# Minibinder mutations against transcription factor E

The target was transcription factor E from a Thermoprotei archaeon.

Target sequence: MIDRREVLVQVGGLVLGEVAKMILELLLRRGEMTDEELSSELNMPVNDVRRVLHKLFEMQLVRYRRVRDPKVGWYSYFWRVTDERPEIVLEQRKRKVVEKLKELLRYETENSFFACPQCRARYTYSEALSSMFQCPACGSYLEEYDNSKRVRALRELIERLASLKIE

Starting binder: QRFEERIRELREVAEQGNEQSIIVLIFVLEFMEEEYARVGRRNRRIRREYERIIEELIELLIELLEK

Here is the predicted structure of the unmutated complex.
Amino acid sequence: MIDRREVLVQVGGLVLGEVAKMILELLLRRGEMTDEELSSELNMPVNDVRRVLHKLFEMQLVRYRRVRDPKVGWYSYFWRVTDERPEIVLEQRKRKVVEKLKELLRYETENSFFACPQCRARYTYSEALSSMFQCPACGSYLEEYDNSKRVRALRELIERLASLKIE
Amino acid sequence: QRFEERIRELREVAEQGNEQSIIVLIFVLEFMEEEYARVGRRNRRIRREYERIIEELIELLIELLEK
Repeated sequence: MIDRREVLVQVGGLVLGEVAKMILELLLRRGEMTDEELSSELNMPVNDVRRVLHKLFEMQLVRYRRVRDPKVGWYSYFWRVTDERPEIVLEQRKRKVVEKLKELLRYETENSFFACPQCRARYTYSEALSSMFQCPACGSYLEEYDNSKRVRALRELIERLASLKIE
Repeated sequence: QRFEERIRELREVAEQGNEQSIIVLIFVLEFMEEEYARVGRRNRRIRREYERIIEELIELLIELLEK
């Protein structure tokens, strides 16, 4: 059984680090919190908390509602973990990953690649030709890069993910 | 340096070997692909770091699904 809340916490932590993980855990426990409340609970400067909250918002892992204080006219922002139709959202995100992997597979199969043996960066044939087969960063001659393992891996991943169901 | 720690963390998640780990890695992959799409071509170091993470994530997912 998939714990959807734990998935969101783990993703936030893996992408944005420990502070993001702690924020998500607090929001799941408390429901809604302001940045000031999170700052107090985490014993962190509020600006650091705000920076992480905005990154979490960009990832669509949190949402907020805005409330105007009628006495002073200032807005308070109440943050929460996004949870609208979690099973539907997770299945839609899986399908988006499959479609992006298909785009990556096309890119990998439609191009030939070269790599810098020193920098390890990859370039398409067109990019390598434009630089006369020399690494733009360090000047080393580029070598042919065999991407057949990557193509096989992408095909297998796409097939398995397309058959996987998230309930 | 920070990316190397990220790679280690991703491997630890994959080693748990359960269905939740697969879902977590899928969402991390989706996020990294979105960030990579936004990185300008002139930022070669940053692009290379995202490419490394995306490559590692794909390999981890394959290994996990083979189990």

Every structure and binding outcome here came from a computational prediction, and none was measured.

## Helix 3 and the start of helix 2

The first mutant, L to Y at position 61, scored below the starting design. Both side chains lay against target L157, so the larger ring found no new partner, and binder Q20 lost its hydrogen bond to the backbone of target D3.

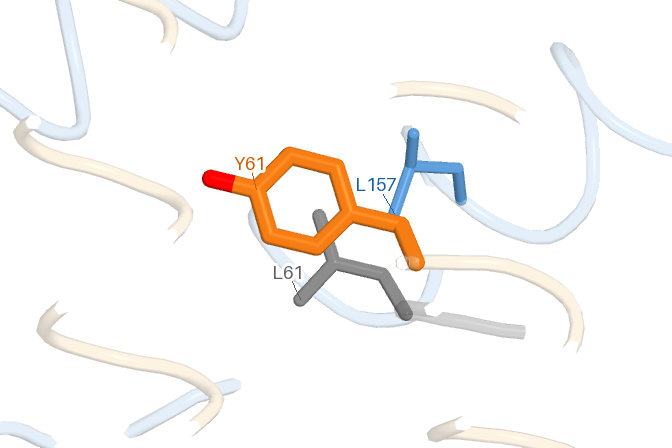
L to Y at position 61 beside target L157, with the old side chain gray, the new one orange and target residues blue. These views use one predicted model apiece and draw its polar contacts as dashes; only those that persist from model to model count as bonds in the text.

Combining I to L at position 22, E to D at position 33 and I to F at position 58 gave a predicted loss. L22 reached target R160, D33 formed a salt bridge with target K100, and F58 kept target L154 but traded L157 for R150. No single mutation could be blamed.

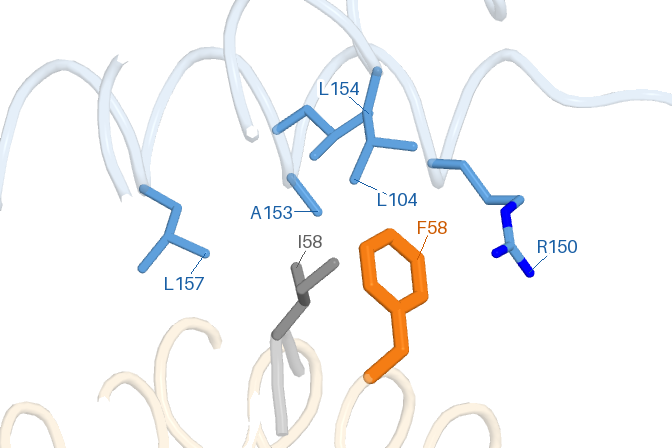
I to F at position 58, with target L104, R150, A153, L154 and L157.

A mutant with E to I at position 19, I to W at position 54 and E to I at position 55 came out far behind in the prediction. E19 had touched target I2, E55 had paired with target R150, and I54 had lacked a consistent partner. The mutant could not be placed reliably, leaving its contacts unknown.

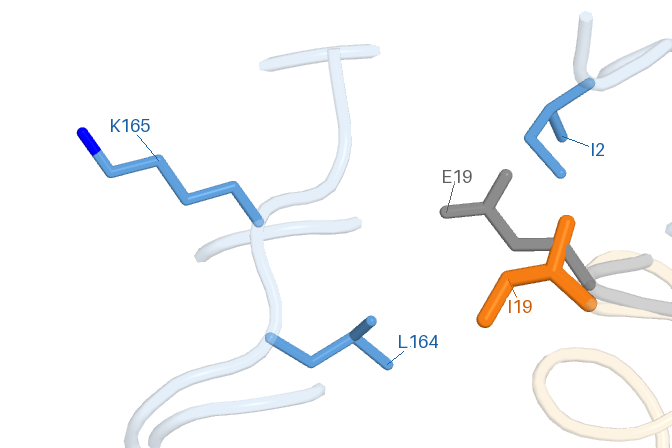
E to I at position 19, overlaid on the earlier pose, with target I2, L164 and K165.

L to W at position 65 scored about level with the working design, still the starting sequence, and was not kept. Tryptophan stayed against target R160 and added L157, but lacked leucine's backbone hydrogen bond to R160. These changes may have offset each other.

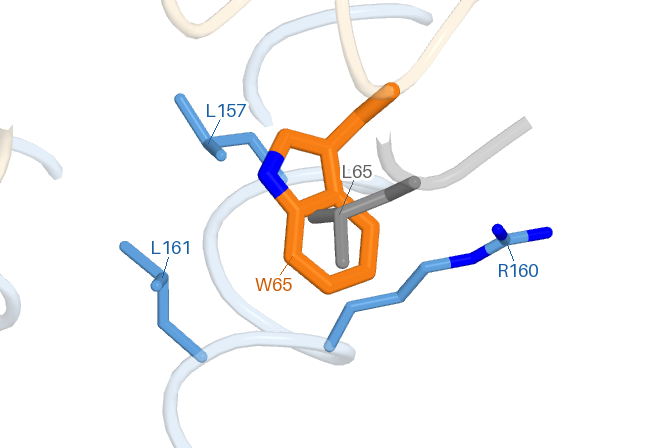
L to W at position 65, with target L157, R160 and L161.

## The patch around target L14 and V15

V to F at position 24 brought a large predicted loss. Valine, on helix 2, had rested on target V7 and Q10, and the ring also reached V11 and L14. However, binder V13, E19 and Q20 lost contacts with target L14, I2 and D3, respectively, suggesting that the extra bulk displaced the surrounding interface.

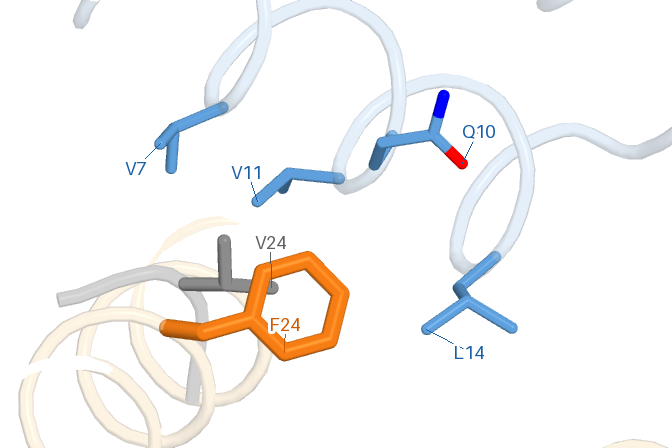
V to F at position 24, with target V7, Q10, V11 and L14.

On helix 1, E to V at position 9 underperformed in silico. Valine settled against target L14, which glutamate had only grazed, while binder R6 lost both its packing on L14 and its hydrogen bond to that residue's backbone. The new nonpolar contact apparently did not repay the exchange.

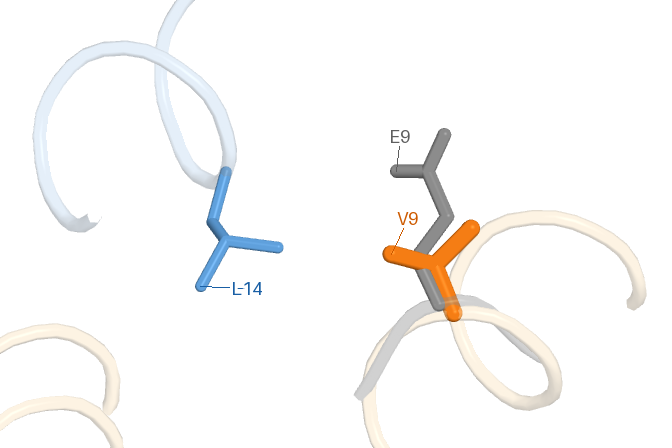
E to V at position 9, with target L14.

F to Y at position 31 left the prediction essentially unchanged, and phenylalanine stayed. Either ring sat against target V15 and M59, so the added hydroxyl seemed to be tolerated without helping.

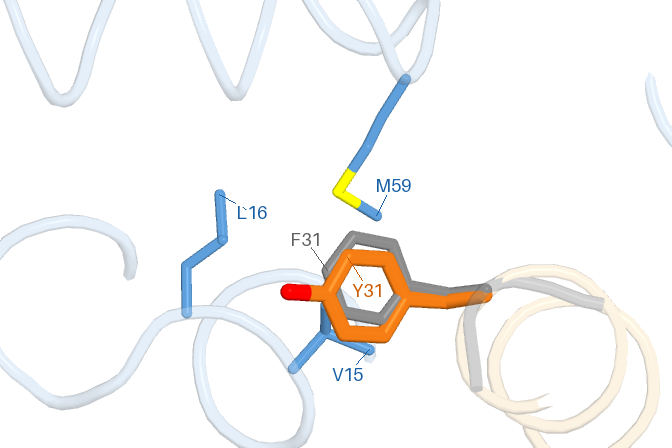
F to Y at position 31, with target V15, L16 and M59.

## Contacts with the two ends of the target chain

Together, E to V at position 19, E to D at position 33 and E to Q at position 55 scored below the working design. V19 still touched target I2 and D33 paired with target K100, while neutral Q55 gave up the salt bridge to target R150. Their separate effects were unresolved.

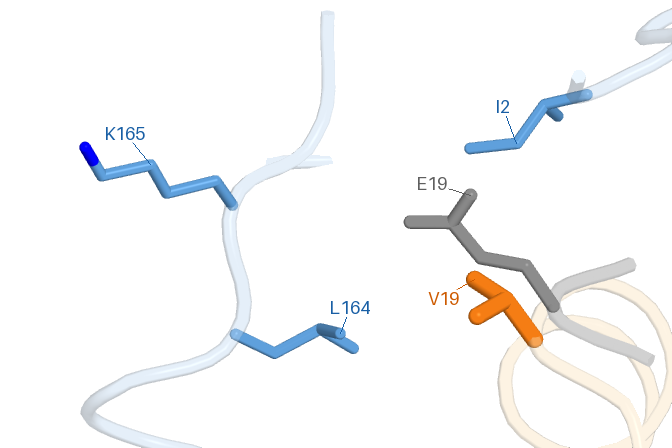
E to V at position 19, with target I2, L164 and K165.

Q to K at position 20, L to A at position 29 and I to M at position 62 jointly caused a large predicted loss. K20 lay on target I2 and V7 without glutamine's hydrogen bonds to target Q10 and the D3 backbone. A29 remained marginal to the interface, and position 62 shifted from target A153 to E156 and L157. Lost hydrogen bonds or poorer packing within the binder might have contributed.

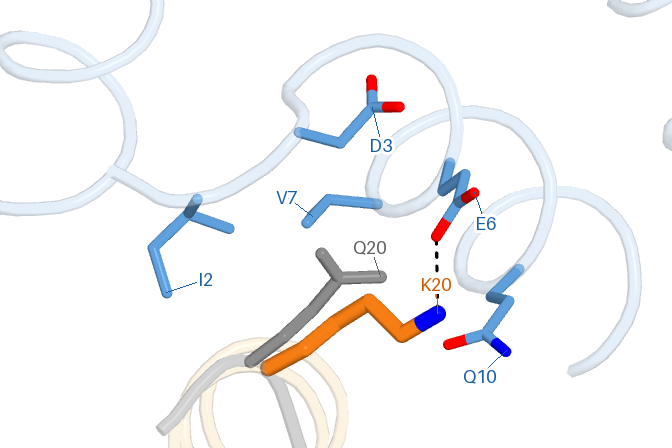
Q to K at position 20, with target I2, D3, E6, V7 and Q10.

L to F at position 65 came out ahead in the prediction and became the working design. Leucine had engaged only target R160, whereas phenylalanine stretched along A153, E156, L157 and R160. Binder F27 and I62 also gained contacts, though R6, E19 and Q20 lost some. Broader coverage of this target helix, which tryptophan had not achieved, probably helped.

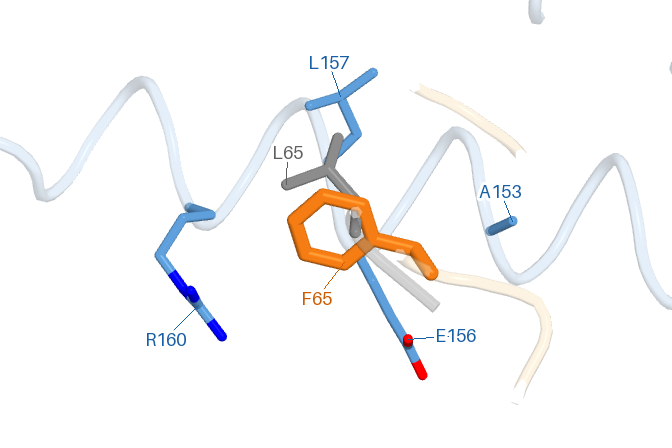
L to F at position 65, with the old binder overlaid on the new pose beside target A153, E156, L157 and R160.

## The helix 2 face and the binder's periphery

The mutant carrying R to F at position 6, E to I at position 19 and V to L at position 28 underperformed the new working design in silico. F6 leaned on target L14, and position 19 moved from target L164 to I2. Valine at position 28 had touched target V11, L14 and V15, but leucine kept only V11. It may have fitted less well, although it was never tested alone.

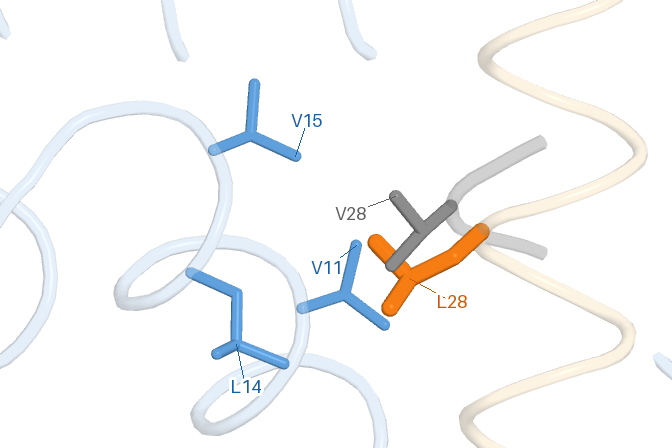
V to L at position 28, with target V11, L14 and V15.

On its own, E to Q at position 55 produced a predicted gain and was carried forward. The salt bridge to target R150 was already absent from the working design, and neither residue held a steady contact, so the contacts did not explain the result. The same mutation had earlier been part of a losing combination, when that bridge was still there to lose.

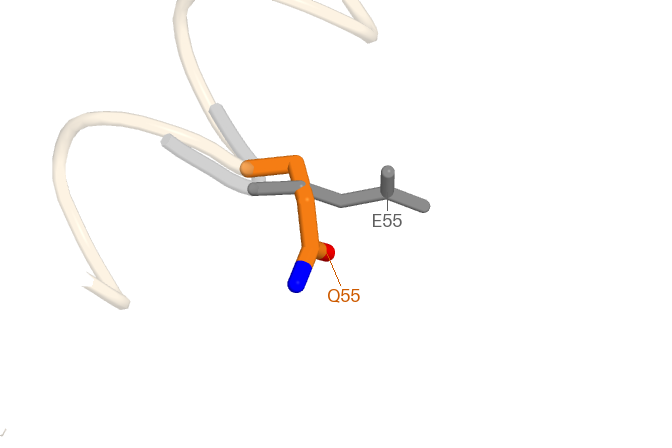
E to Q at position 55, with no target residue near enough to draw.

Q to M at position 1 made no appreciable difference to the prediction and was dropped. Neither side chain engaged the target consistently from this terminal loop.

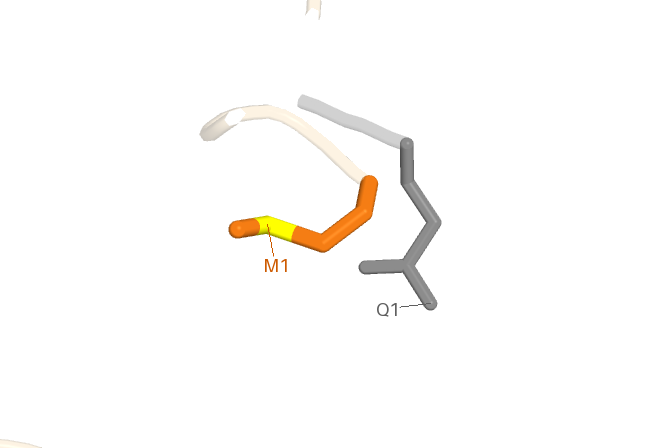
Q to M at position 1, with no target residue close by.

V to T at position 24 scored on a par with the working design, which retained valine. Threonine kept target Q10 but lost V7, and binder Q20 recovered its hydrogen bond to target D3. Since threonine resembles valine in shape and phenylalanine had fared so poorly, size appeared to matter more here than polarity.

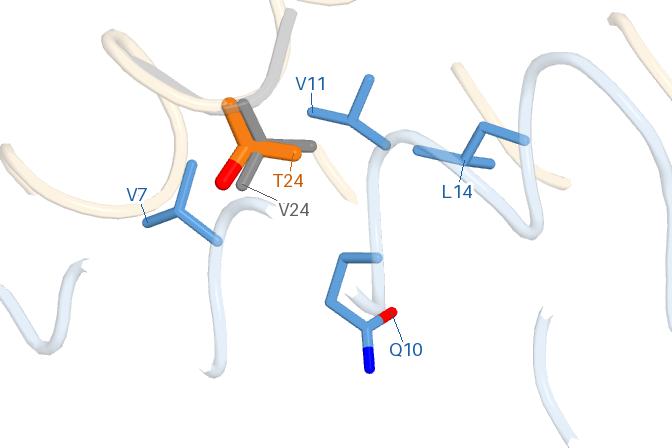
V to T at position 24, with target V7, Q10, V11 and L14.

With L to Q at position 10, F to Q at position 27 and L to N at position 61, the next mutant scored far below the working design. Binder L10 had covered target L14, F27 had sat among target V7, L90, R93 and I166, and binder L61 had brushed target L157. No dependable pose emerged. Putting polar amides on largely hydrophobic surfaces was a plausible cause, though the positions were not tested separately.

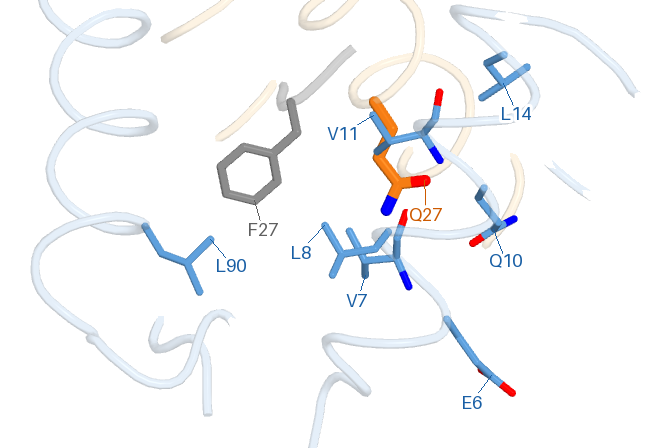
F to Q at position 27, overlaid on the earlier pose, with target residues including V7, V11, L14 and L90.

R to K at position 6, E to R at position 19 and E to M at position 30 together came out about even in the prediction and were not adopted. K6 preserved the hydrogen bond to the backbone of target L14, while R19 touched target I2 and approached the like charge of R160. M30 lay against target L90, R93 and K94, giving up glutamate's salt bridges to R93 and K96. Nonpolar packing may have compensated for the poorer charge pairing.

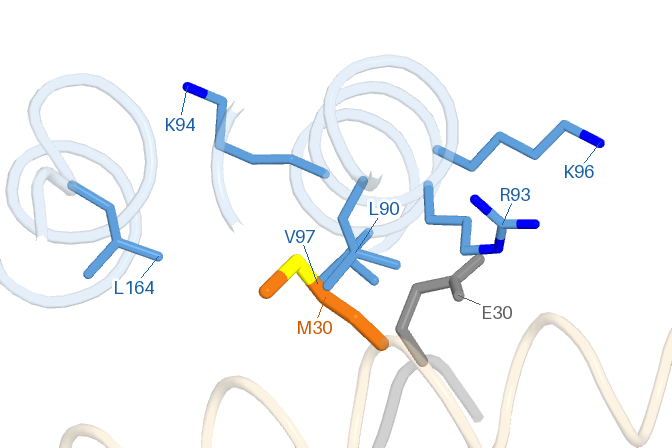
E to M at position 30, with target L90, R93, K94, K96, V97 and L164.

A mutant combining F to I at position 27, F to V at position 31 and F to V at position 65 outperformed the working design in silico, and all three mutations were kept. I27 retained target L90 and R93 while exchanging V7 and I166 for V11 and K94. V31 held target M59 and gained V15, releasing target V11, L61 and R93. V65 still covered target A153, E156 and L157, but not R160. Binder I26, L29 and E35 also picked up contacts, suggesting that smaller, branched side chains let helix 2 seat more closely. No one mutation could take the credit.

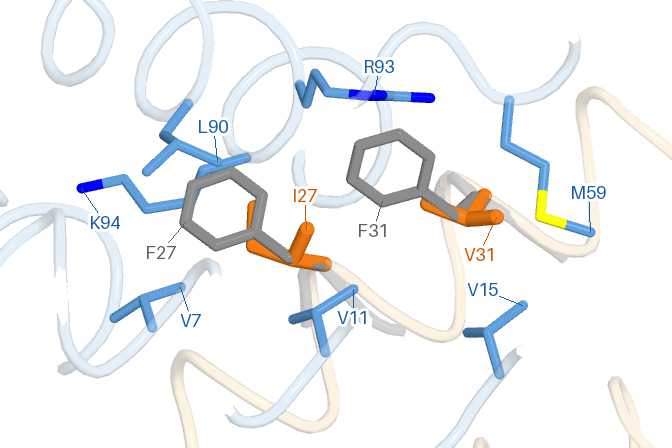
F to I at position 27 and F to V at position 31, with target V7, V11, V15, M59, L90, R93 and K94.

## The interface as a whole

That mutant was the best design overall and scored far above the start, from which it differed by I27, V31, Q55 and V65. Its interface was predicted with confidence.

Final binder: QRFEERIRELREVAEQGNEQSIIVLIIVLEVMEEEYARVGRRNRRIRREYERIIQELIELLIELVEK

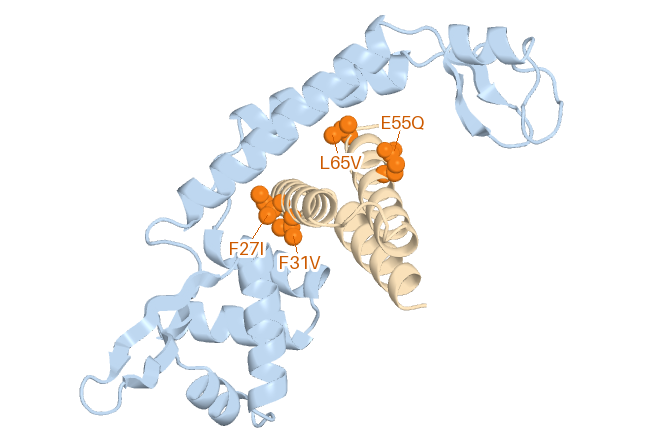
The whole final complex, with the target pale blue, the binder pale orange and side chains that differ from the start as orange spheres.

The predictions favored an aliphatic face on binder helix 2. There, I23, V24, I26, I27, V28 and V31 covered target V7, V11, L14, V15, M59, L90 and V97. Position 24 did best with a small branched residue, valine or threonine, while isoleucine at 27 and valine at 31 were supported only as part of a combination.

On the flanks, the favored design placed binder L10 and V13 on target L14, with R6 donating hydrogen bonds to the nearby backbone. Binder L61, I62 and V65 lined the target helix around L154 and L157, and position 65 seemed to suit a hydrophobic residue that also reached target A153 and E156. Binder E30, E33 and E34 complemented target R93, K96 and K100, although the E30 salt bridges appeared replaceable. Glutamine was preferred at position 55 once glutamate had no partner there.

The predictions argued against an aromatic ring at position 24, tyrosine at 61 and valine at 9, and against making positions 10, 27 and 61 polar together. Overall, they favored side chains that fitted alongside their neighbors, since extra contacts alone did not reliably bring a predicted gain.